Mutations in a nanobody directed against a HicB-like antitoxin domain

The surface covered by the nanobody combined short strands, their adjoining loops and one face of a helix. It belonged to a HicB-like antitoxin domain-containing protein from Lactobacillaceae. All structures and effects described here were predicted by models, and none was checked by experiment.

Target sequence: MKKPNVVSYPAIFDNQNNEGYYTVTFPDIPDTVSQGKTLEEAIHEAPDAIAIALPDYEKYPHSSDIQQIQAKNPDKIVRMVSVNMNAKM

Starting nanobody (VHH): QVQLQESGGGLVQAGGSLRLSCAASGTTSNIYSMGWYRQAPGKEREFVATIFPGGVTNYADSVKGRFTISRDNAKNTVYLQMNSLKPEDTAVYYCAVKVLLDPSSGIAPKYWGQGTQVTVSS

Predicted complex (target, then binder):
């Protein structure tokens, strides 16, 4: 089975404690994280967090349904984040 | 290379507490993340908690509110404070670290400790 060149995962963007930044977590990839000073920066930086984590997995984690993730996080921003794994080689 | 030594495991009654420690030695200046995983007999190893630079943490849902991860950067040591322990927390707990070897390529190998047994009796 071929690994896909582009993978996508839902990400949760949390402006924790109004500390002037966003923390980005991934329900399907719990051992990675990213940050950004603004939502726009956090979205821009989020693909690298996926790319650093996925090589640890023999099989890539399943990508959850974004609507189910948003339902569990009604007060947070949830977006799909895509990364081209070949571009990181 | 990084060497990891866990300690603090043992036998405890349900509702009790334990504190795990993991000391990292060797080439520790480039540690990206430090974390804890666990594996019960006959089950796959599962994520428990991770701490990142700047103090950002993440936890498995099953341990949120009961477990706290922290690190002492001067000692290159990560801790897991485990409160309100339940029989289902029984497992071998493994320390793991990722070392960022090449920021431009994102190469970050993961190193594992040998594990420490935690047993929670009812």
């Amino acid at each position: 089975m071929k690994k896909p060149n582009v993978v996508s995962y839902p990400a949760i963007f949390d402006n924790q404690n109004n500390e002037g930044y966003y923390t980005v977590t991934f329900p399907d990839i719990p051992d990675t994280v990213s940050q950004g000073k603004t939502l726009e920066e956090a979205i821009h930086e989020a693909p690298d967090a996926i790319a650093i984590a996925l090589p640890d997995y023999e099989k890539y984690p399943h990508s959850s349904d974004i609507q189910q993730i948003q339902a569990k996080n009604p007060d947070k921003i949830v977006r799909m984040v895509s990364v081209n794994m070949n571009a990181k080689m | 290379q990084v060497q990891l030594q866990e300690s603090g495991g043992g036998l405890v009654q349900a509702g009790g507490s334990l504190r795990l420690s993991c000391a990292a030695s060797g080439t520790t200046s480039n540690i990206y993340s430090m974390g804890w995983y666990r594996q019960a007999p006959g089950k796959e190893r599962e994520f428990v908690a991770t701490i990142f630079p700047g103090g950002v943490t993440n936890y498995a849902d099953s341990v949120k509110g009961r477990f706290t991860i922290s690190r002492d950067n001067a000692k290159n040591t990560v801790y897991l404070q485990m409160n309100s322990l339940k029989p289902e927390d029984t497992a071998v707990y493994y320390c793991a670290v990722k070392v960022l070897l090449d920021p431009s390529s994102g190469i970050a190998p993961k190193y594992w400790g040998q594990g420490t047994q935690v047993t929670v009796s009812s």

Residues were numbered sequentially along each chain, without an antibody numbering scheme. All mutations were in the binder, and each step was compared with the parent sequence, the best design up to that point.

Step 1 introduced Phe52→Leu and Asn58→Leu in CDR2. Phe52 had rested on target Asp31, Thr32 and Val33, and Asn58 had hydrogen-bonded to the backbone of target Pro30. Predicted affinity increased, and the variant became the parent sequence. Leu52 kept only the Val33 contact, while Leu58 covered the stretch that Phe52 had touched, and binder Val56 reached target Gln35. The redistributed nonpolar packing may have outweighed the lost hydrogen bond.

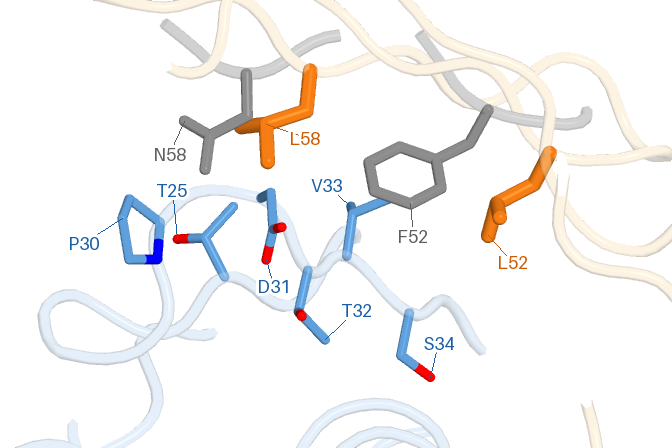
Asn58→Leu and Phe52→Leu near target Pro30 to Ser34, with old side chains gray, new ones orange and target residues blue. These views use one predicted model apiece and draw its polar contacts as dashes; the discussion ignores those that don't recur across predictions.

Step 2 paired Leu58→Met with Ser105→Thr in CDR3. Leu58 had covered target Asp31 to Val33, whereas Ser105 had only grazed target Lys88. The pair was predicted to be strongly deleterious. No reliable binding mode emerged, so contacts could not explain why such conservative changes mattered.

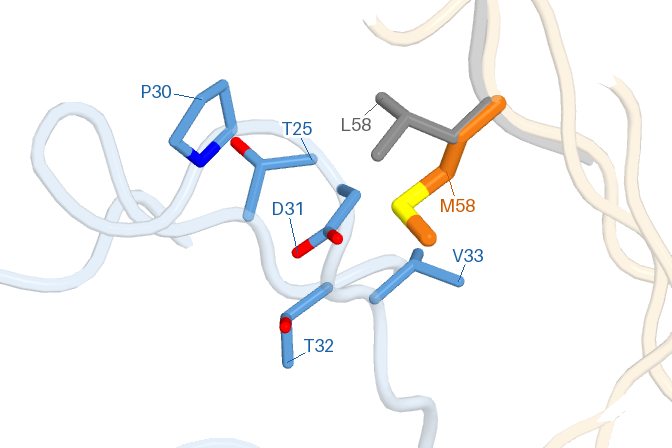
Leu58→Met, superposed on the parent pose, near target Thr25 and Pro30 to Val33.

In step 3, Leu52→Phe altered a contact with target Val33, and Ser105→Ala a marginal one with target Lys88. Predicted affinity decreased sharply, and the binder could not be placed with confidence. Phe52 had been accommodated alongside Asn58, so it may have competed with Leu58 for space, although Ala105 could also have contributed.

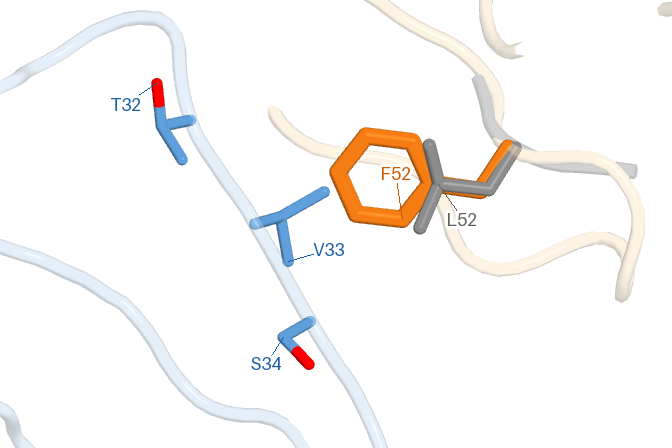
Leu52→Phe, superposed on the parent pose, near target Thr32, Val33 and Ser34.

Step 4 combined Tyr32→Phe in CDR1, Leu58→Gly and Ser105→Arg. The original residues had lain against target Ile52, against target Asp31 to Val33 and at the edge of target Lys88, respectively. A large decrease in affinity was predicted, with no dependable pose. Glycine offered no side chain to pack, and arginine might have been repelled by Lys88.

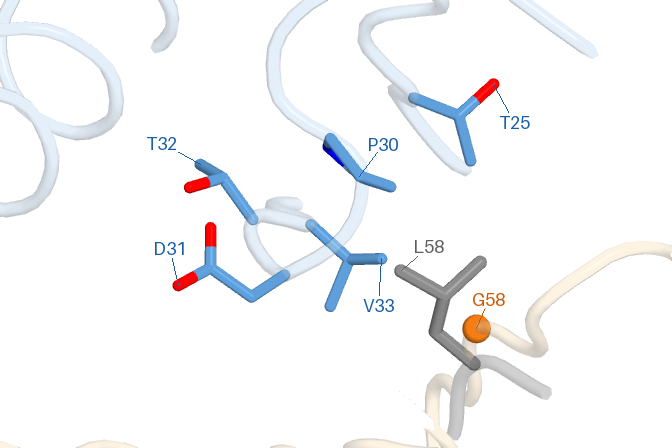
Leu58→Gly near target Thr25 and Pro30 to Val33.

Step 5 tested Leu52→Phe, Leu58→Phe and Gly106→Leu. Both leucines had touched target Val33, and Gly106, in CDR3, had skimmed target Ile52. The set was predicted to be highly deleterious, and its placement was uncertain. Two aromatic rings may have crowded one small patch, leaving the effect of Leu106 unknown.

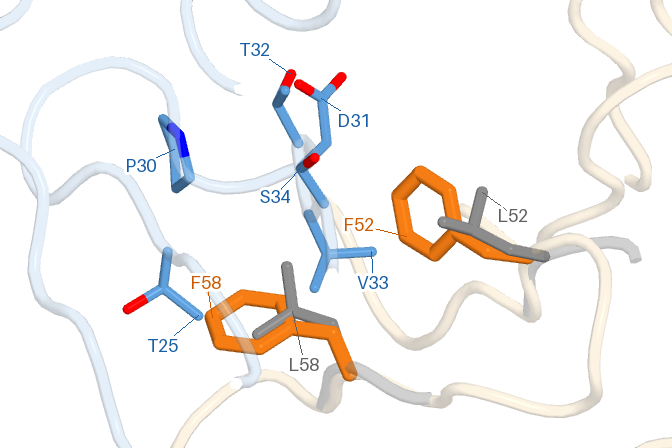
Leu58→Phe and Leu52→Phe, superposed on the parent pose, near target Pro30 to Ser34.

Leu52→Phe, Val56→Met and Lys98→Asn made up step 6. Leu52 had contacted target Val33, and Val56 both Val33 and Gln35. Lys98, in CDR3, had formed a salt bridge with target Asp56, and had packed against target Ile52 while hydrogen-bonding to its backbone. Predicted affinity decreased steeply, and no trustworthy complex was obtained. Neutral asparagine could not form the salt bridge, though added bulk in CDR2 was another plausible cause.

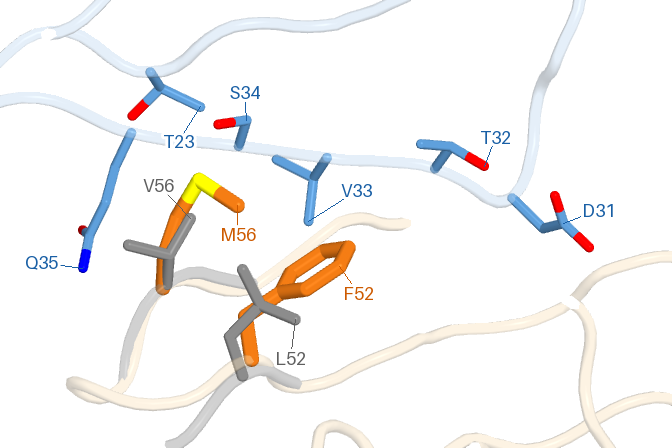
Val56→Met and Leu52→Phe, superposed on the parent pose, near target Thr23, Val33 and Gln35.

Step 7 joined Leu58→Tyr, over target Asp31 to Val33, with Lys110→Arg in CDR3, where the lysine had made salt bridges to target Asp31 and Asp56. The predicted effect was strongly deleterious, with the binding mode unresolved. Since charge was preserved, side-chain size or shape may have been responsible.

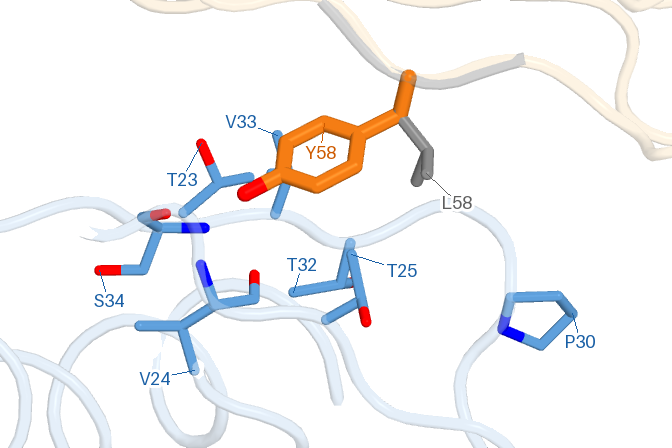
Leu58→Tyr, superposed on the parent pose, near target Thr25, Pro30, Thr32 and Val33.

Step 8 comprised Thr50→Asn, Leu52→Arg and Lys98→Arg. Thr50 had brushed target Asp31 and Val33, Leu52 had rested on Val33, and Lys98 had engaged target Ile52 and Asp56. Modelled affinity decreased greatly, and no convincing pose remained. A charged arginine was probably a poor partner for nonpolar Val33, but it was not tested alone.

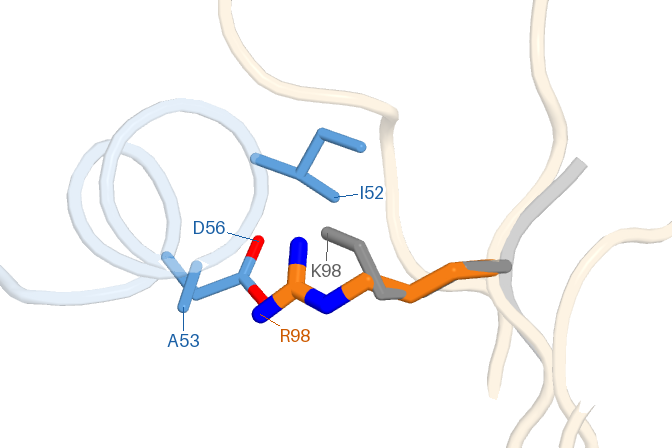
Lys98→Arg, superposed on the parent pose, near target Ile52, Ala53 and Asp56.

In step 9, Lys98→Glu replaced the salt-bridge partner of target Asp56, and Ser105→Tyr enlarged a residue at the fringe of target Lys88. Together they were predicted to be severely deleterious. The complex was poorly defined, but repulsion between glutamate and Asp56 was a plausible reason.

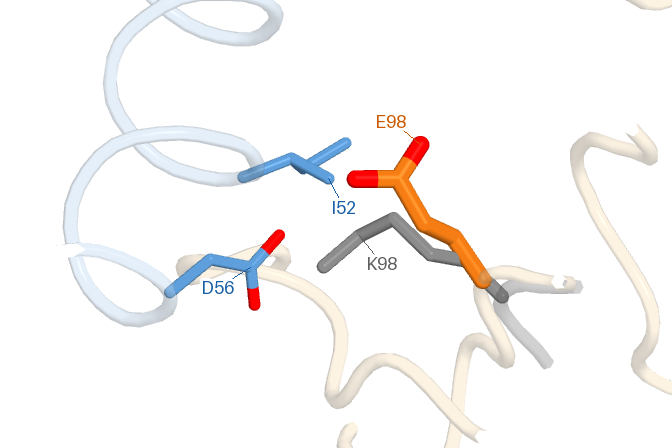
Lys98→Glu, superposed on the parent pose, near target Ile52 and Asp56.

Step 10 tried Ser105→Tyr, near target Lys88, with Val56→Leu, where valine had lain across target Val33 and Gln35. Predicted affinity decreased markedly. Either larger side chain might have obstructed binding, and without a credible pose they could not be distinguished.

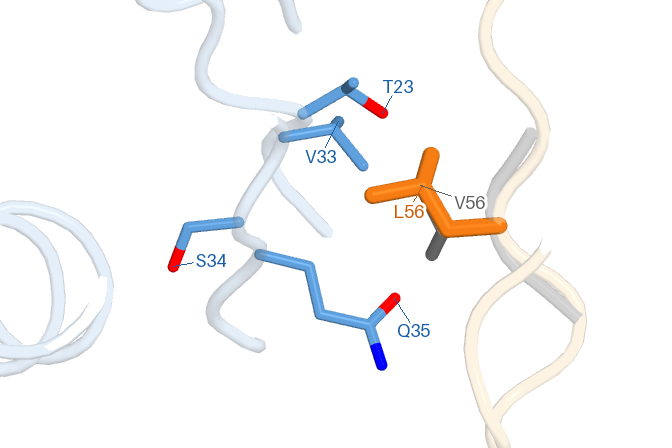
Val56→Leu, superposed on the parent pose, near target Thr23, Val33 and Gln35.

Step 11 applied Leu52→Phe, Val56→Ile and Leu58→Asn, all at residues touching target Val33, with Val56 also reaching Gln35 and Leu58 reaching Asp31 and Thr32. The combination was predicted to be deleterious. Phe52 and Asn58 recovered their starting contacts, Ile56 added target Thr23, and binder Tyr32 hydrogen-bonded to the Val33 backbone. Binder Tyr37, however, no longer packed against target Asp31. Reverting the step 1 mutations probably surrendered their advantage.

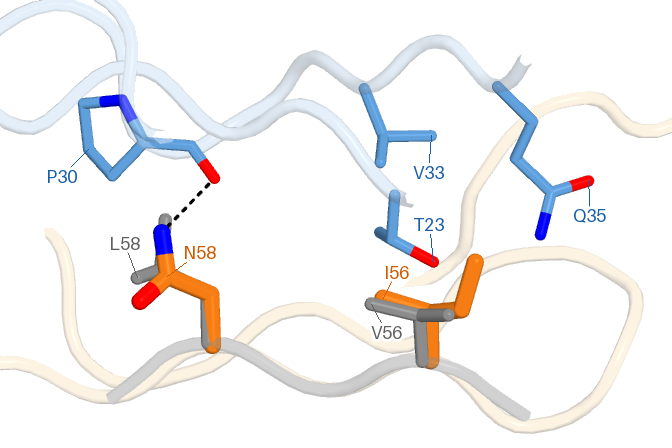
Val56→Ile and Leu58→Asn, with the parent superposed on the new pose, near target Thr23, Pro30, Val33 and Gln35.

Step 12 introduced Tyr32→Arg, Leu52→Ala and Lys110→Asn, at residues that had contacted target Ile52, target Val33 and the target Asp31 and Asp56 pair, respectively. A large decrease in predicted affinity followed, and the binder found no well-defined position. Simultaneous loss of nonpolar packing and a complementary charge was a likely explanation.

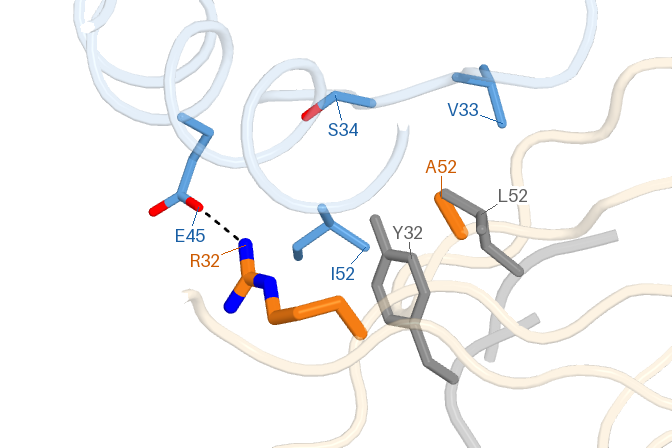
Tyr32→Arg and Leu52→Ala near target Val33, Ser34, Glu45 and Ile52.

Step 13 combined Pro53→Asp, Val56→Ala and Gly106→Leu. Pro53 had made no persistent target contact, Val56 had touched target Val33 and Gln35, and Gly106 had skimmed target Ile52. The set was predicted to be strongly beneficial and became the parent sequence. Asp53 also lacked a persistent partner and Ala56 retained Gln35, while Leu106 lay against target Asp48, Ile52 and Lys88. Burial of this helical surface probably helped, although the two CDR2 changes may have shared in the gain.

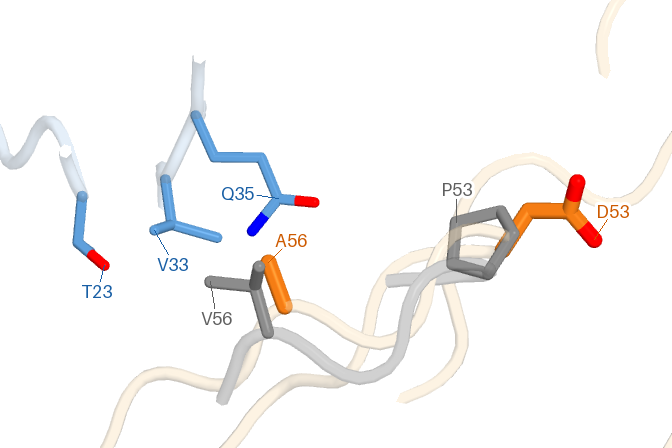
Val56→Ala and Pro53→Asp near target Thr23, Val33 and Gln35.

Step 14 tested Tyr32→Phe, Thr50→Lys and Lys98→Arg. Tyr32 had rested on target Ile52, Thr50 had brushed target Asp31 and Val33, and Lys98 had engaged Ile52 and target Asp56. Predicted affinity decreased sharply. Phe32 kept its contact, Lys50 hydrogen-bonded to the Asp31 backbone, and Arg98 preserved the salt bridge but lost the hydrogen bond to Ile52. That loss, or the cost of burying Lys50, may have been responsible.

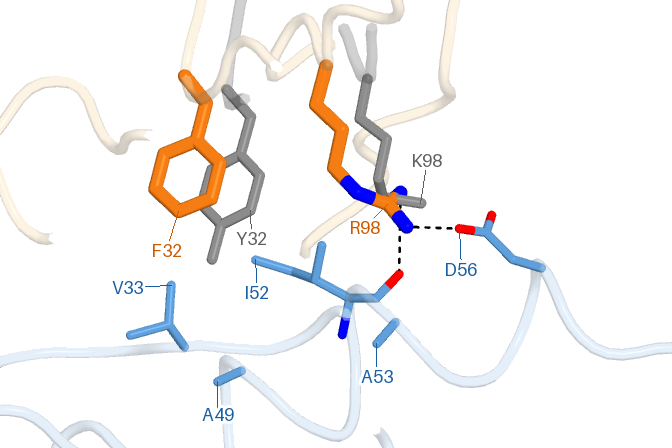
Lys98→Arg and Tyr32→Phe near target Val33, Ala49, Ile52, Ala53 and Asp56.

Step 15 brought together Gly54→Leu, Thr57→Ala and Leu58→Asn. Gly54 and Thr57 had only grazed target Gln35 and Val33, respectively, and Leu58 had covered target Asp31 to Val33. The mutations were predicted to be beneficial and were carried forward. Leu54 contacted target Tyr21, Gln35 and Lys37, and its backbone hydrogen-bonded to Gln35. Ala57 remained peripheral, while Asn58 regained the target Pro30 hydrogen bond and touched target Thr25 and Val33. Binder Thr50 settled against target Thr32 and Val33, and binder Leu52 reached target Ser34. The broader CDR2 footprint likely explained the gain.

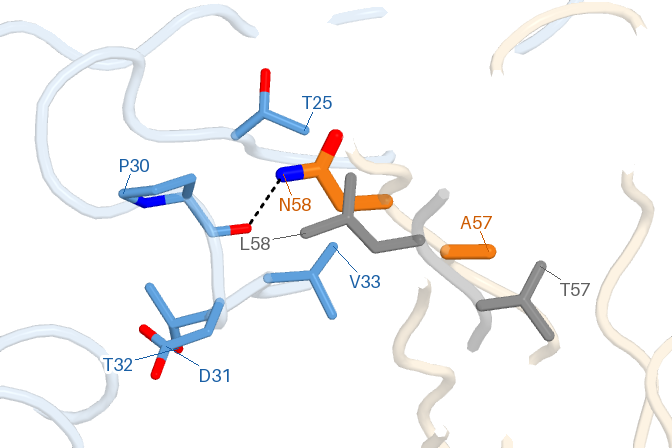
Leu58→Asn and Thr57→Ala near target Thr25 and Pro30 to Val33.

In step 16, Leu52→Phe changed the residue over target Val33, Ser34 and Gln35, and Leu106→Lys the one against target Asp48, Ile52 and Lys88. The pair was predicted to be highly deleterious. Phe52 kept the same partners, and Lys106 formed a salt bridge with Asp48 while exchanging Lys88 for target Met89. Binder Leu54, however, lost target Tyr21, Lys37 and its hydrogen bond to Gln35. The ring may have displaced CDR2, or the lysine may have suited Ile52 poorly.

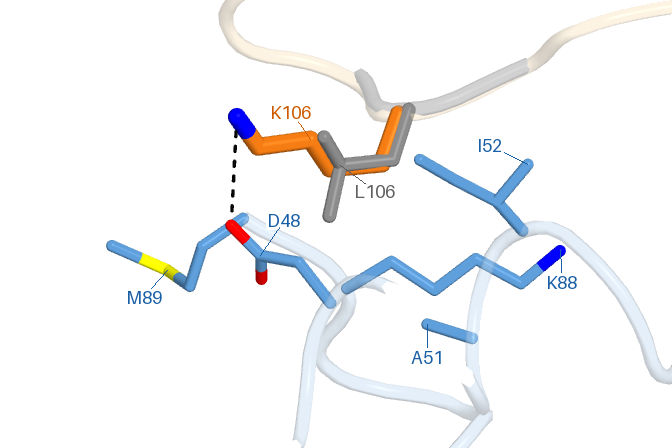
Leu106→Lys near target Asp48, Ala51, Ile52, Lys88 and Met89.

Step 17 comprised Tyr32→Met, Leu52→Trp and Leu106→Trp. Tyr32 had touched target Ile52, Leu52 target Val33 to Gln35, and Leu106 target Asp48, Ile52 and Lys88. Computed affinity decreased greatly. Met32 and Trp106 kept their partners, and Trp52 hydrogen-bonded to the Val33 backbone and reached target Ala49 in place of Gln35. Binder Thr50, Leu54 and Ala56 lost target Val33, Lys37 and Tyr21, respectively, suggesting that the added bulk had unseated CDR2.

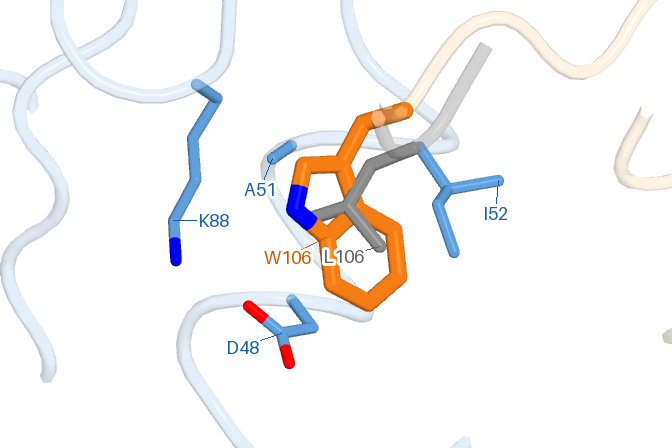
Leu106→Trp near target Asp48, Ala51, Ile52 and Lys88.

Step 18 paired Ser105→Thr with Ile107→Glu. Ser105 had grazed target Lys88 and Met89, and Ile107 had rested on Met89. The pair was predicted to be neutral and was not retained. Thr105 packed against Lys88, whereas Glu107 had no lasting partner. The effects may have cancelled, or both may have been minor.

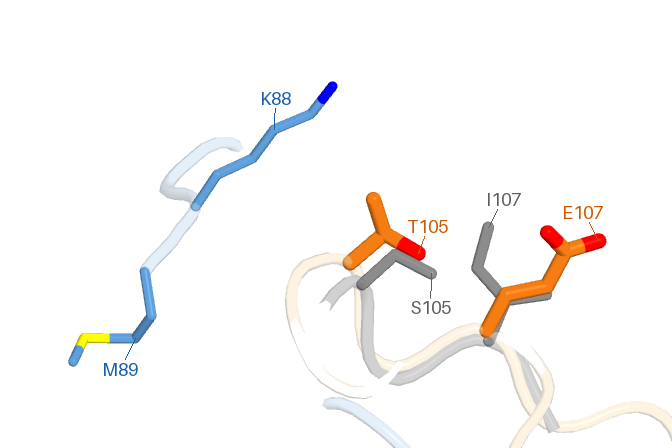
Ser105→Thr and Ile107→Glu near target Lys88 and Met89.

The best design was that of step 15, with a confidently modelled interface and much higher predicted affinity than the start. It carried Phe52→Leu, Pro53→Asp, Gly54→Leu, Val56→Ala, Thr57→Ala and Gly106→Leu.

Final sequence: QVQLQESGGGLVQAGGSLRLSCAASGTTSNIYSMGWYRQAPGKEREFVATILDLGAANYADSVKGRFTISRDNAKNTVYLQMNSLKPEDTAVYYCAVKVLLDPSSLIAPKYWGQGTQVTVSS

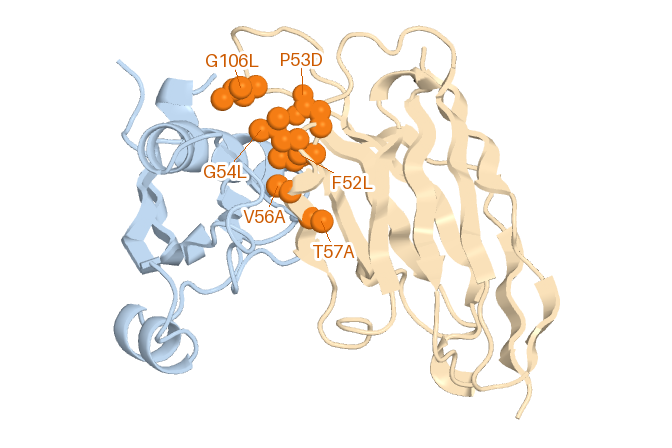
The final complex, with the target pale blue, the binder pale orange and side chains that differ from the start as orange spheres.

Overall, the predictions favored a closely fitted CDR2 along target Tyr21 to Lys37. Binder Leu52 and Leu54 supplied medium-sized nonpolar side chains, Thr50 and Ala56 supplied small ones, and framework Phe47 covered target Pro30 and Asp31. In the final model, binder Asp53, Gly55 and Asn58 hydrogen-bonded to target Gln35, Tyr21 and Pro30, respectively. Position 58 accepted leucine or asparagine depending on its neighbors. On the helix, the predictions favored binder Tyr32 and Leu106 against target Ile52, with lysines at binder positions 98 and 110 pairing with target Asp56.

They disfavored designs with aromatic or charged residues at binder position 52, side chains larger than valine at 56, lysine or tryptophan at 106, or replacements for Tyr32, Lys98 or Lys110, even arginine for lysine. Because every step changed several residues, these preferences were inferred from combinations.